# Designing against a fasciclin-domain surface: a review of one minibinder series

The target was a fasciclin domain-containing protein, a member of a family often linked to cell adhesion. Its binding site poses a mixed chemical problem. Greasy side chains (Val85, Val86, Val89, Leu82, Phe177 and Leu181) sit beside glycines that offer no side chain at all (Gly76, Gly84 and Gly88), and around them lies a polar rim that includes Asp78, Asn147 and Asp149. A binder has to fill the first, fit closely to the second and satisfy the third.

Target sequence: MNRFTTCLLAGLALVLSATATAAPGKRPGGDSIVDIAVSDGRFTTLVDLVVAAGLADTLSSAGQFTVFAPTDDAFGVDATTLIGVVTGVCGSEEAALAALTNVLLYHVTDGRRFSNSVINRNNSKPIEMLNGSYVLATPGLMIIDENTDTPDANIVTGLFDISASNGVVHVIDQVLFPAELCL

The binder was a 67-residue helical minibinder. Its first helix crossed the greasy patch, the second ran along the glycines, and the start of the third reached Gly88.

Starting binder sequence: SHIVRRLLRLFKQIKNPDFIDRFVEIFIRAKDKERIARKFEEFARKYPRPTEGELEELLRELEELVQ

Predicted starting complex, target first:
């Protein structure tokens, strides 16, 4: 923890640690991807889905990840509503949670990938996501999913290359969907 | 493709939590998901900013379709 931090920051960190019972462990030198998403307040649907899918520990681990993070505005509904809609499509809540876990893994790729690694200025670049499917990162800062529906996601100007202790966050304005939703 | 993406777009337009909860309850029960989605899309085109009465009428119509 921040032993070199002022007593106020150390006190704040201790209060945060005491109140974040399910939160991944804080470590010296910074916040994890999940910590950033929780503290920002614009990612409440994403955080709730990550918890519901049982991915919080994975995304807080010491590995290096790159996350394309949709805002609450990008979802347009809360996690409970989204689970309900996907339950309607996939036929059961169990199937919906499996589908949404796959969707969440479709927002994550291995490695610490800043925009200069994600984006090729001349060509669109395929990126393998943790669910095994690909997105296409365009020179125009779009992330094109396997779904033929438009619009595709845009990386939000000024909200990318966000460094976390365990990776990088790029904020996007649409949810990415793999070609097959229901597994 | 994605009824989910189409419905999310319409929910962003309507921005009415009570309606959304009731719609989803009907949607889960529906056998023809595409028909329900198309009815909602047609409604949203006709009423871009619907009144509570218009929303109630849509819910009644959708309920009849799933019974």
């Amino acid at each position: 923890m921040n032993r070199f931090t002022t007593c106020l920051l150390a006190g704040l960190a201790l209060v945060l640690s005491a109140t974040a019972t399910a939160a991944p462990g804080k470590r010296p030198g910074g916040d994890s991807i999940v910590d950033i998403a929780v503290s920002d307040g614009r990612f409440t649907t994403l955080v709730d889905l990550v918890v519901a899918a049982g991915l919080a520990d994975t995304l807080s681990s010491a590995g290096q990840f790159t996350v394309f993070a949709p805002t609450d505005d990008a979802f347009g509904v809360d996690a409970t509503t989204l689970i309900g809609v996907v339950t309607g499509v996939c036929g059961s809540e169990e199937a919906a949670l499996a589908a949404l876990t796959n969707v969440l893994l479709y927002h994550v790729t291995d490695g610490r990938r800043f925009s200069n690694s994600v984006i090729n200025r001349n060509n669109s670049k395929p990126i393998e996501m943790l669910n095994g499917s690909y997105v296409l990162a365009t020179p125009g800062l779009m992330i094109i999913d396997e779904n033929t529906d438009t619009p595709d996601a845009n990386i939000v100007t000024g909200l990318f290359d966000i460094s976390a202790s365990n990776g990088v966050v790029h904020v996007i304005d649409q949810v990415l969907f793999p070609a097959e939703l229901c597994l | 493709s994605h009824i989910v993406r189409r419905l999310l777009r319409l929910f962003k337009q309507i921005k009415n939590p009570d309606f959304i909860d009731r719609f989803v309850e009907i949607f889960i029960r529906a056998k023809d998901k595409e028909r329900i989605a198309r009815k909602f899309e047609e409604f949203a085109r006709k009423y871009p900013r619907p009144t509570e009465g218009e929303l109630e009428e849509l819910l009644r119509e959708l309920e009849e379709l799933v019974q």

All structures and binding effects described here are computed estimates, and only experiments could confirm them. Each candidate is compared with the parent sequence, meaning the best design up to that point.

## 1. Leu7Phe and Ile28Val

Binder Leu7, on helix 1, only grazed target Val85. Binder Ile28, on helix 2, rested against target Gly84. The candidate made the first side chain larger and aromatic, and the second smaller.

It underperformed the parent in silico, so neither substitution was kept. Phe7 still only grazed Val85, while Val28 made just light contact with Gly84 and Gly88. The shorter side chain probably filled the space beside the glycine less well.

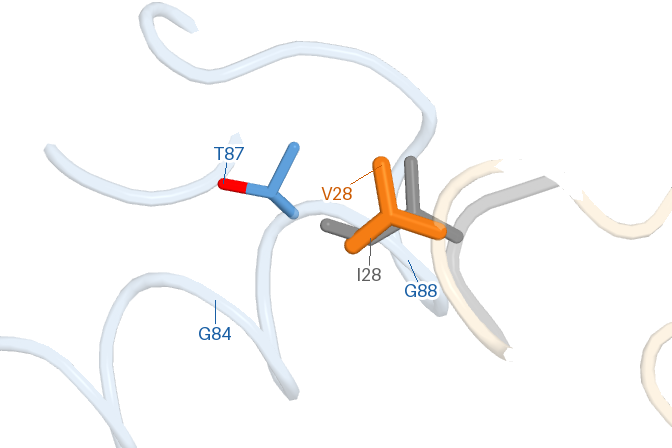
Close-up of Ile28Val, with the old side chain in gray, the new one in orange and target residues Gly84, Thr87 and Gly88 in blue. Only one of the repeated predictions is pictured each time, with dashes for its possible hydrogen bonds; a bond that most other predictions lack is treated as absent in the text.

## 2. Ile3Met and Phe11Thr

Both positions lie on helix 1. Binder Ile3 sat against target Val89, and binder Phe11 covered target Val77 and Val85. The substitutions brought in a flexible thioether and a small hydroxyl-bearing side chain.

Predicted affinity fell sharply, and the parent sequence stood. The model no longer settled on a clear placement, so no new contacts can be read. Threonine is smaller and more polar than phenylalanine, which may have left the valines poorly covered, but the pair was not separated.

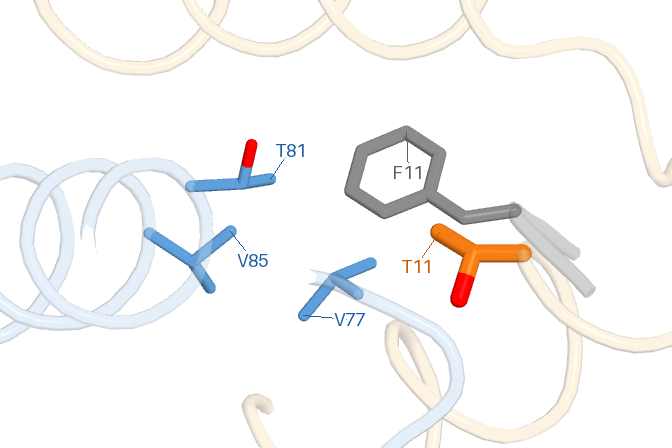
Close-up of Phe11Thr beside target residues Val77, Thr81 and Val85.

## 3. Val24Tyr and Phe27Tyr

These helix 2 residues faced the glycine-bearing stretch of the target. Binder Val24 lay on Gly84, and binder Phe27 reached Val85, Gly88 and Val89. Both became tyrosine.

The candidate was expected to be a much weaker binder and was dropped. Its binding pose was uncertain, so the fate of the old contacts is unknown. One plausible cause is the bulk of Tyr24, placed where Val24 had sat close to a glycine.

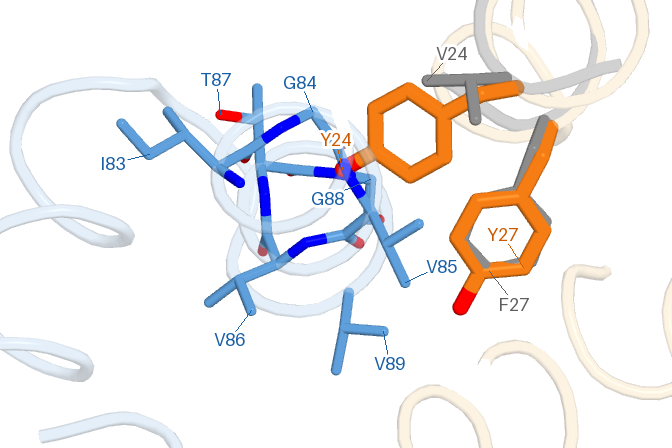
Close-up of Val24Tyr and Phe27Tyr laid onto the parent pose, near target residues Gly84, Val85, Gly88 and Val89.

## 4. Lys12Asn and Val24His

Binder Lys12, on helix 1, hydrogen-bonded to the backbone of target Ala74 and lay along Gly76. Binder Val24 again covered target Gly84. The candidate shortened the first side chain and put an imidazole ring at the second position.

The combination was predicted to be strongly harmful, and the parent carried on unchanged. No reliable arrangement emerged. Asparagine is shorter than lysine and may not have reached Ala74, though His24 could equally have contributed.

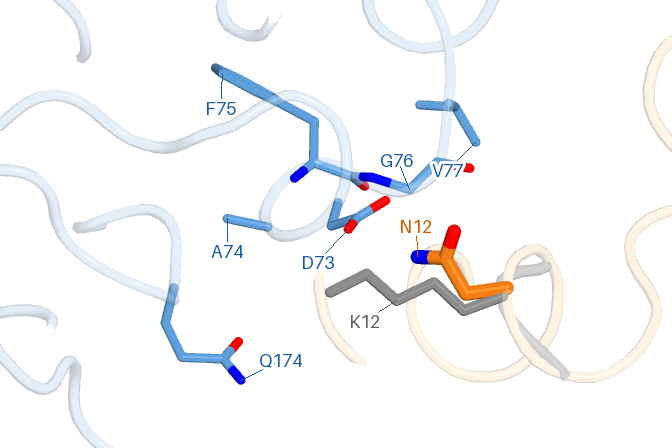
Close-up of Lys12Asn laid onto the parent pose, near target residues Asp73, Ala74, Gly76 and Gln174.

## 5. Ile3Glu and Lys33Phe

Binder Ile3 touched target Val89. Binder Lys33, at the start of helix 3, hydrogen-bonded to the backbone of target Gly88 and lay against that residue. One substitution added a negative charge, while the other replaced a charged side chain with an aromatic ring.

In silico, this candidate fell far behind its parent and was set aside. The model could not place it with confidence. A charged Glu3 would be a poor partner for Val89, which is a likely but unisolated cause.

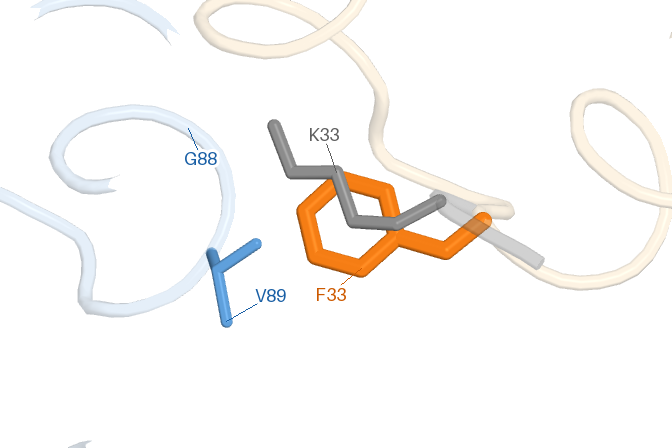
Close-up of Lys33Phe laid onto the parent pose, near target residues Gly88 and Val89.

## 6. Pro17Lys and Leu55Arg

Neither original residue had a steady contact with the target. Pro17 sat at the start of helix 2, and Leu55 was on helix 4. Both became positively charged.

The candidate outperformed the parent in silico, and both substitutions were carried forward. Lys17 formed a salt bridge with target Asp78, while Arg55 still touched nothing on the target. Elsewhere, binder Ser1 came to rest on target Leu181 and binder His2 on target Asp149. The new charge pairing offers a sensible explanation, although Leu55Arg was never tested apart from it.

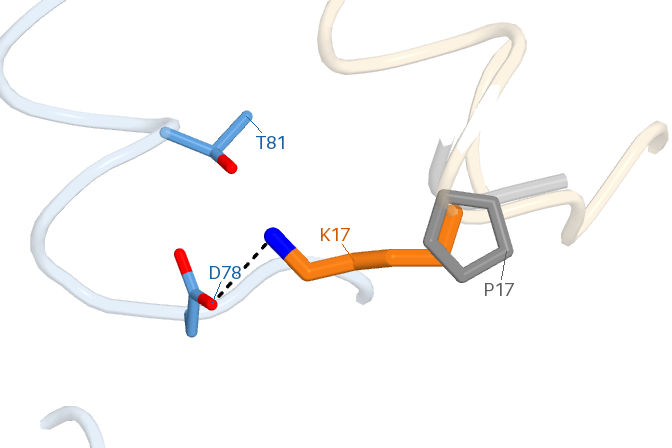
Close-up of Pro17Lys beside target residues Asp78 and Thr81.

## 7. Val4Glu, Arg9Lys, Phe11Leu and Ile20Val

Binder Val4 was buried among target Val85, Val86, Val89, Phe177 and Leu181. Binder Phe11 covered target Val77, Ile20 brushed target Thr81, and Arg9 had no steady contact. The four substitutions ranged from a new charge to small trims.

Predicted affinity dropped by a large margin, so the parent was retained. The resulting pose was too uncertain to interpret. Glu4 would place a charge among greasy neighbors, which probably hurt, but three other changes came with it.

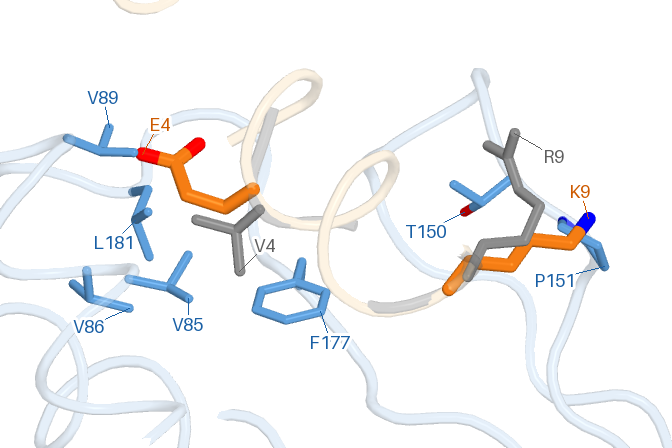
Close-up of Val4Glu and Arg9Lys laid onto the parent pose, near target residues Val85, Val89, Phe177 and Leu181.

## 8. Leu7Ala and Val24Leu

Binder Leu7 made only slight contact with target Val85, and binder Val24 sat against target Gly84. Here the first side chain shrank and the second grew by one carbon.

The result was expected to be a far weaker binder, and neither change was adopted. No dependable interface was modelled. Leucine's extra size may have been awkward beside Gly84, though the loss of Leu7 cannot be excluded.

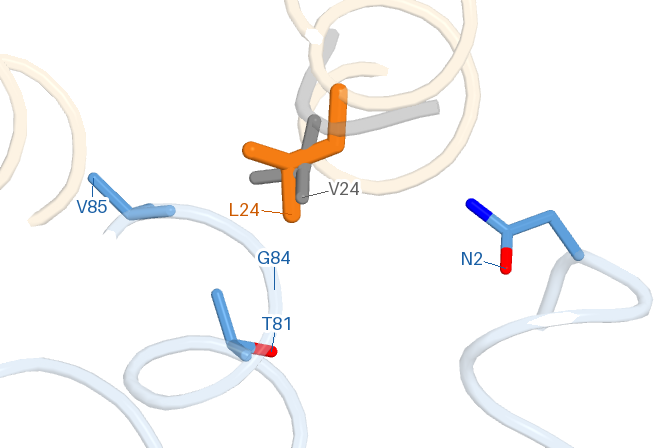
Close-up of Val24Leu beside target residues Thr81, Gly84 and Val85.

## 9. Val4Met, Lys17Asn, Asp21Gln and Ile28Leu

Binder Val4 filled the greasy pocket, Lys17 held its salt bridge to target Asp78, Asp21 brushed target Thr81, and Ile28 covered target Gly84. All four changed at once.

This was predicted to be severely harmful, leaving the parent in place. The contacts could not be resolved. Asparagine carries no charge, so it could not have kept the salt bridge to Asp78. How much that mattered among four changes is unknown.

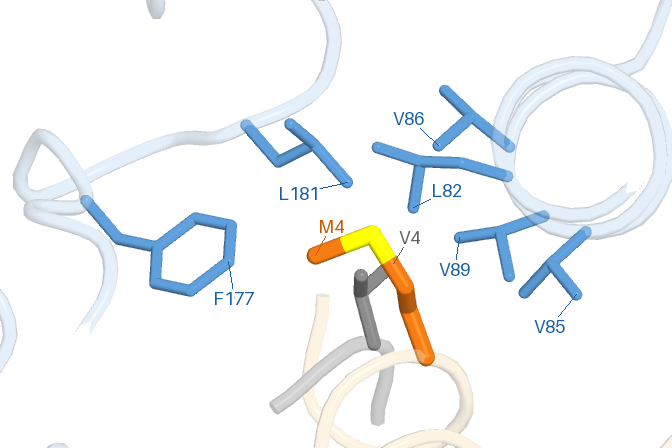
Close-up of Val4Met beside target residues Leu82, Val85, Val86, Val89, Phe177 and Leu181.

## 10. Val4Trp, Phe11Tyr, Val24Ile and Lys33Ser

The parent residues were Val4 in the greasy pocket, Phe11 over target Val77, Val24 on target Gly84, and Lys33 bonded to the backbone of target Gly88. The candidate enlarged the first, added a hydroxyl to the second, slightly extended the third and cut back the fourth.

It trailed the parent sequence badly in silico and went no further. Once more, the model gave no trustworthy placement. Tryptophan is much larger than valine and may have overfilled the pocket, but the blame cannot be assigned.

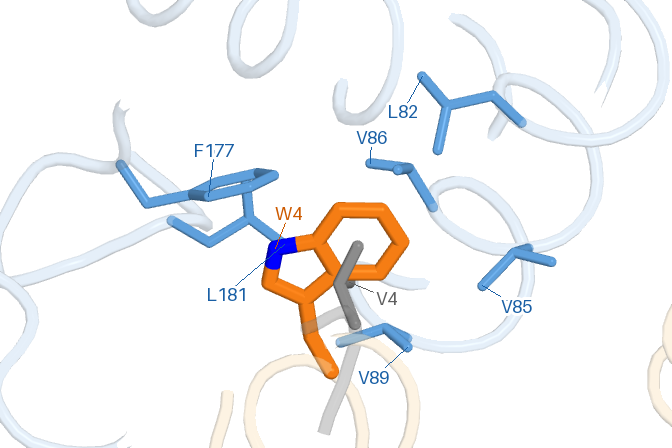
Close-up of Val4Trp beside target residues Leu82, Val85, Val86, Val89, Phe177 and Leu181.

## 11. His2Gln and Lys33Arg

Binder His2, in the loop before helix 1, rested on target Asp149. Binder Lys33 held the backbone of target Gly88. The first substitution removed a ring, and the second preserved a positive charge.

Predicted affinity fell steeply, and the parent was kept. Gln2 made only faint contact with Asp149, whereas Arg33 reproduced both the hydrogen bond and the contact at Gly88. These modest differences do not explain so large a drop.

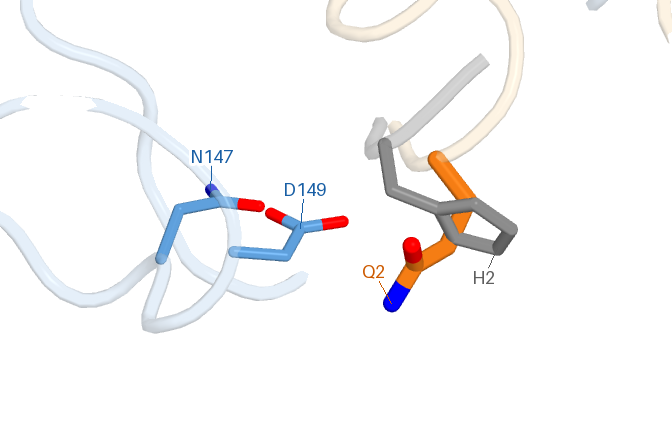
Close-up of His2Gln beside target residues Asn147 and Asp149.

## 12. His2Asn and Arg9Glu

Binder His2 was again in contact with target Asp149, and binder Arg9 still had no steady partner. The candidate placed a small amide at position 2 and reversed the charge at position 9.

This one was expected to be a stronger binder, and it became the new parent. Asn2 touched target Asn147 and Asp149 only lightly, and Ser1 lost its contact with target Leu181. Glu9, however, gained a hydrogen bond to target Gln174. That added polar contact may have outweighed the losses, though the two substitutions were not tested singly.

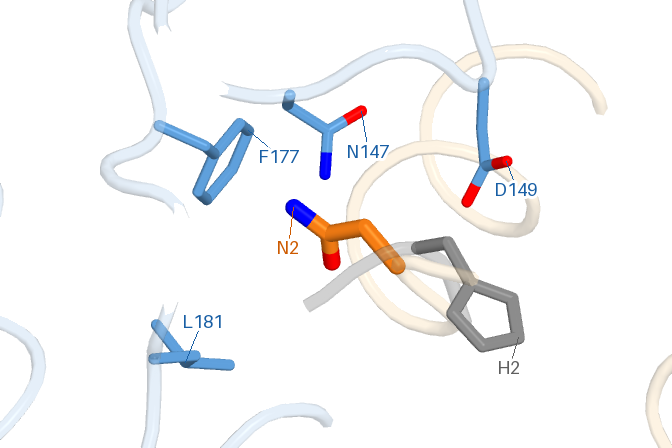
Close-up of His2Asn beside target residues Asn147, Asp149, Phe177 and Leu181.

## 13. Lys12Arg and Ile28Trp

Binder Lys12 hydrogen-bonded to the backbone of target Ala74 and to target Gln174, and also lay against Ala74 and Gly76. Binder Ile28 covered target Gly84. Both side chains became larger.

The pair was predicted to be heavily detrimental, so the parent remained. Arg12 kept its bond to Gln174 but switched its backbone partner to target Asp73. Trp28 moved onto target Thr87. Meanwhile, binder Phe27 lost target Val85, and Lys33 lost its hydrogen bond to Gly88. The bulk of tryptophan may have disturbed these neighbors.

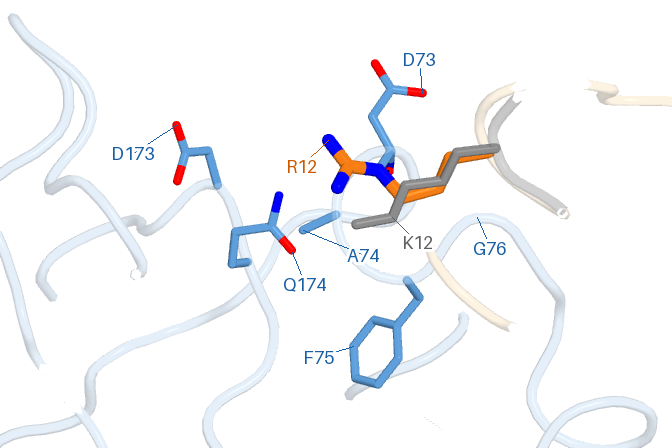
Close-up of Lys12Arg beside target residues Asp73, Ala74, Phe75, Gly76 and Gln174.

## 14. Arg5Tyr, Ile28Gln, Lys31Arg and Ala37Val

Binder Arg5 was richly engaged, with a salt bridge to target Asp145, hydrogen bonds to Thr150 and to the backbone of Pro151 and Val175, and contact with Phe177. Binder Ile28 covered target Gly84. Lys31 and Ala37 had no steady target contact.

The candidate outperformed its parent in silico, and all four substitutions were carried forward. Tyr5 gave up the polar network and lay against target Thr150, Pro151 and Phe177. Gln28 stayed on Gly84 and added a hydrogen bond to its backbone. Arg31 and Val37 remained without contacts, while binder Leu7 settled on Val85 and Lys17 bonded to Thr81. Tyrosine's aromatic ring suits Pro151 and Phe177, which may have helped, but the gain belongs to the group.

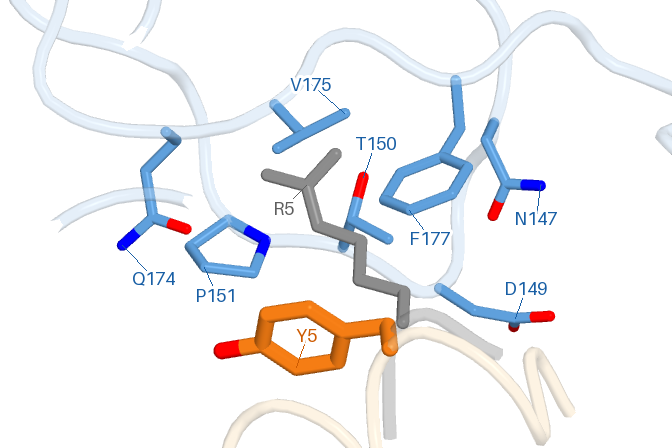
Close-up of Arg5Tyr beside target residues Asp149, Thr150, Pro151, Val175 and Phe177.

## 15. Gln28Lys and Lys33Val

Binder Gln28 both touched target Gly84 and hydrogen-bonded to its backbone. Binder Lys33 did the same at target Gly88. The candidate put a charge at the first position and removed one from the second.

It was predicted to be essentially neutral, and the parent was not replaced. Lys28 lay against Gly84 and Thr87 without the hydrogen bond, and Val33 scarcely met Gly88. Lys17 lost its bond to Thr81, while the backbone of binder Ser1 gained one to target Asp149. Gains and losses may roughly have cancelled.

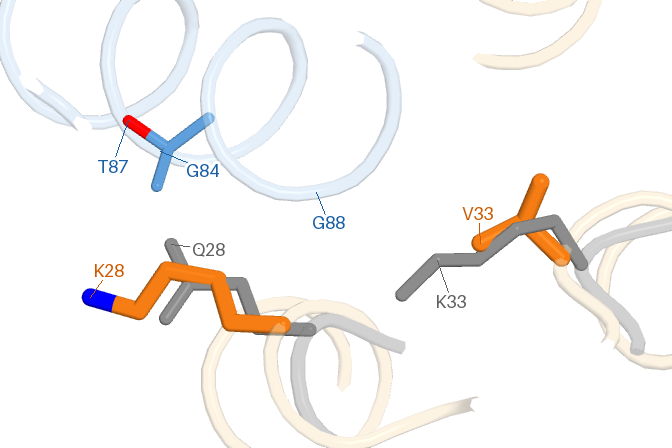
Close-up of Gln28Lys and Lys33Val beside target residues Gly84, Thr87 and Gly88.

## The resulting design

The overall best was the candidate from section 14. It combined His2Asn, Arg5Tyr, Arg9Glu, Pro17Lys, Ile28Gln, Lys31Arg, Ala37Val and Leu55Arg, and was predicted to be a far stronger binder than the starting design.

Final binder sequence: SNIVYRLLELFKQIKNKDFIDRFVEIFQRARDKERIVRKFEEFARKYPRPTEGEREELLRELEELVQ

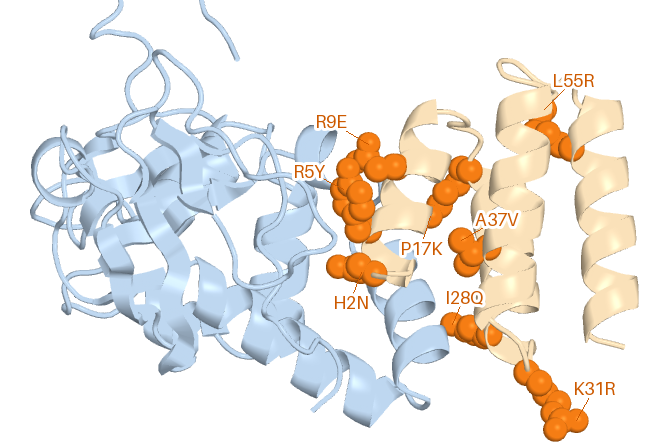
The whole final complex, with the target in pale blue, the binder in pale orange and the side chains that differ from the start as orange spheres.

## What this target wants from a binder

The predictions favored a greasy core on helix 1. Val4 filled the pocket formed by target Val85, Val86, Val89, Phe177 and Leu181, and every candidate that replaced it, whether with a charged or a larger side chain, fared much worse. The same was true of Ile3 against Val89 and Phe11 near Val77. Because each of these changes had company, keeping the original residues is a cautious preference, not a proven requirement.

Beside target Gly84, a compact Val24 was favored. Tyrosine, histidine, leucine and isoleucine are all larger, and all appeared in much weaker candidates, again never alone. Position 28 was more tolerant: glutamine and lysine both appeared in competitive designs, while tryptophan coincided with lost contacts nearby.

At the rim, the predictions supported a positive charge at position 17 to meet target Asp78, a glutamate at position 9 to reach Gln174, and an aromatic residue at position 5 against Pro151 and Phe177. Lys12 was best left alone, since both replacements came with large predicted losses. Lys33 is less certain, because valine there, alongside Gln28Lys, cost almost nothing. Position 2 also remains unclear: asparagine appeared in a better candidate and glutamine in a much worse one, with no contact that explains the gap.

The predictions therefore advise against placing charge in the greasy pocket, adding bulk at position 24, or removing the charge that faces Asp78. Testing these substitutions singly would show which of them truly matter.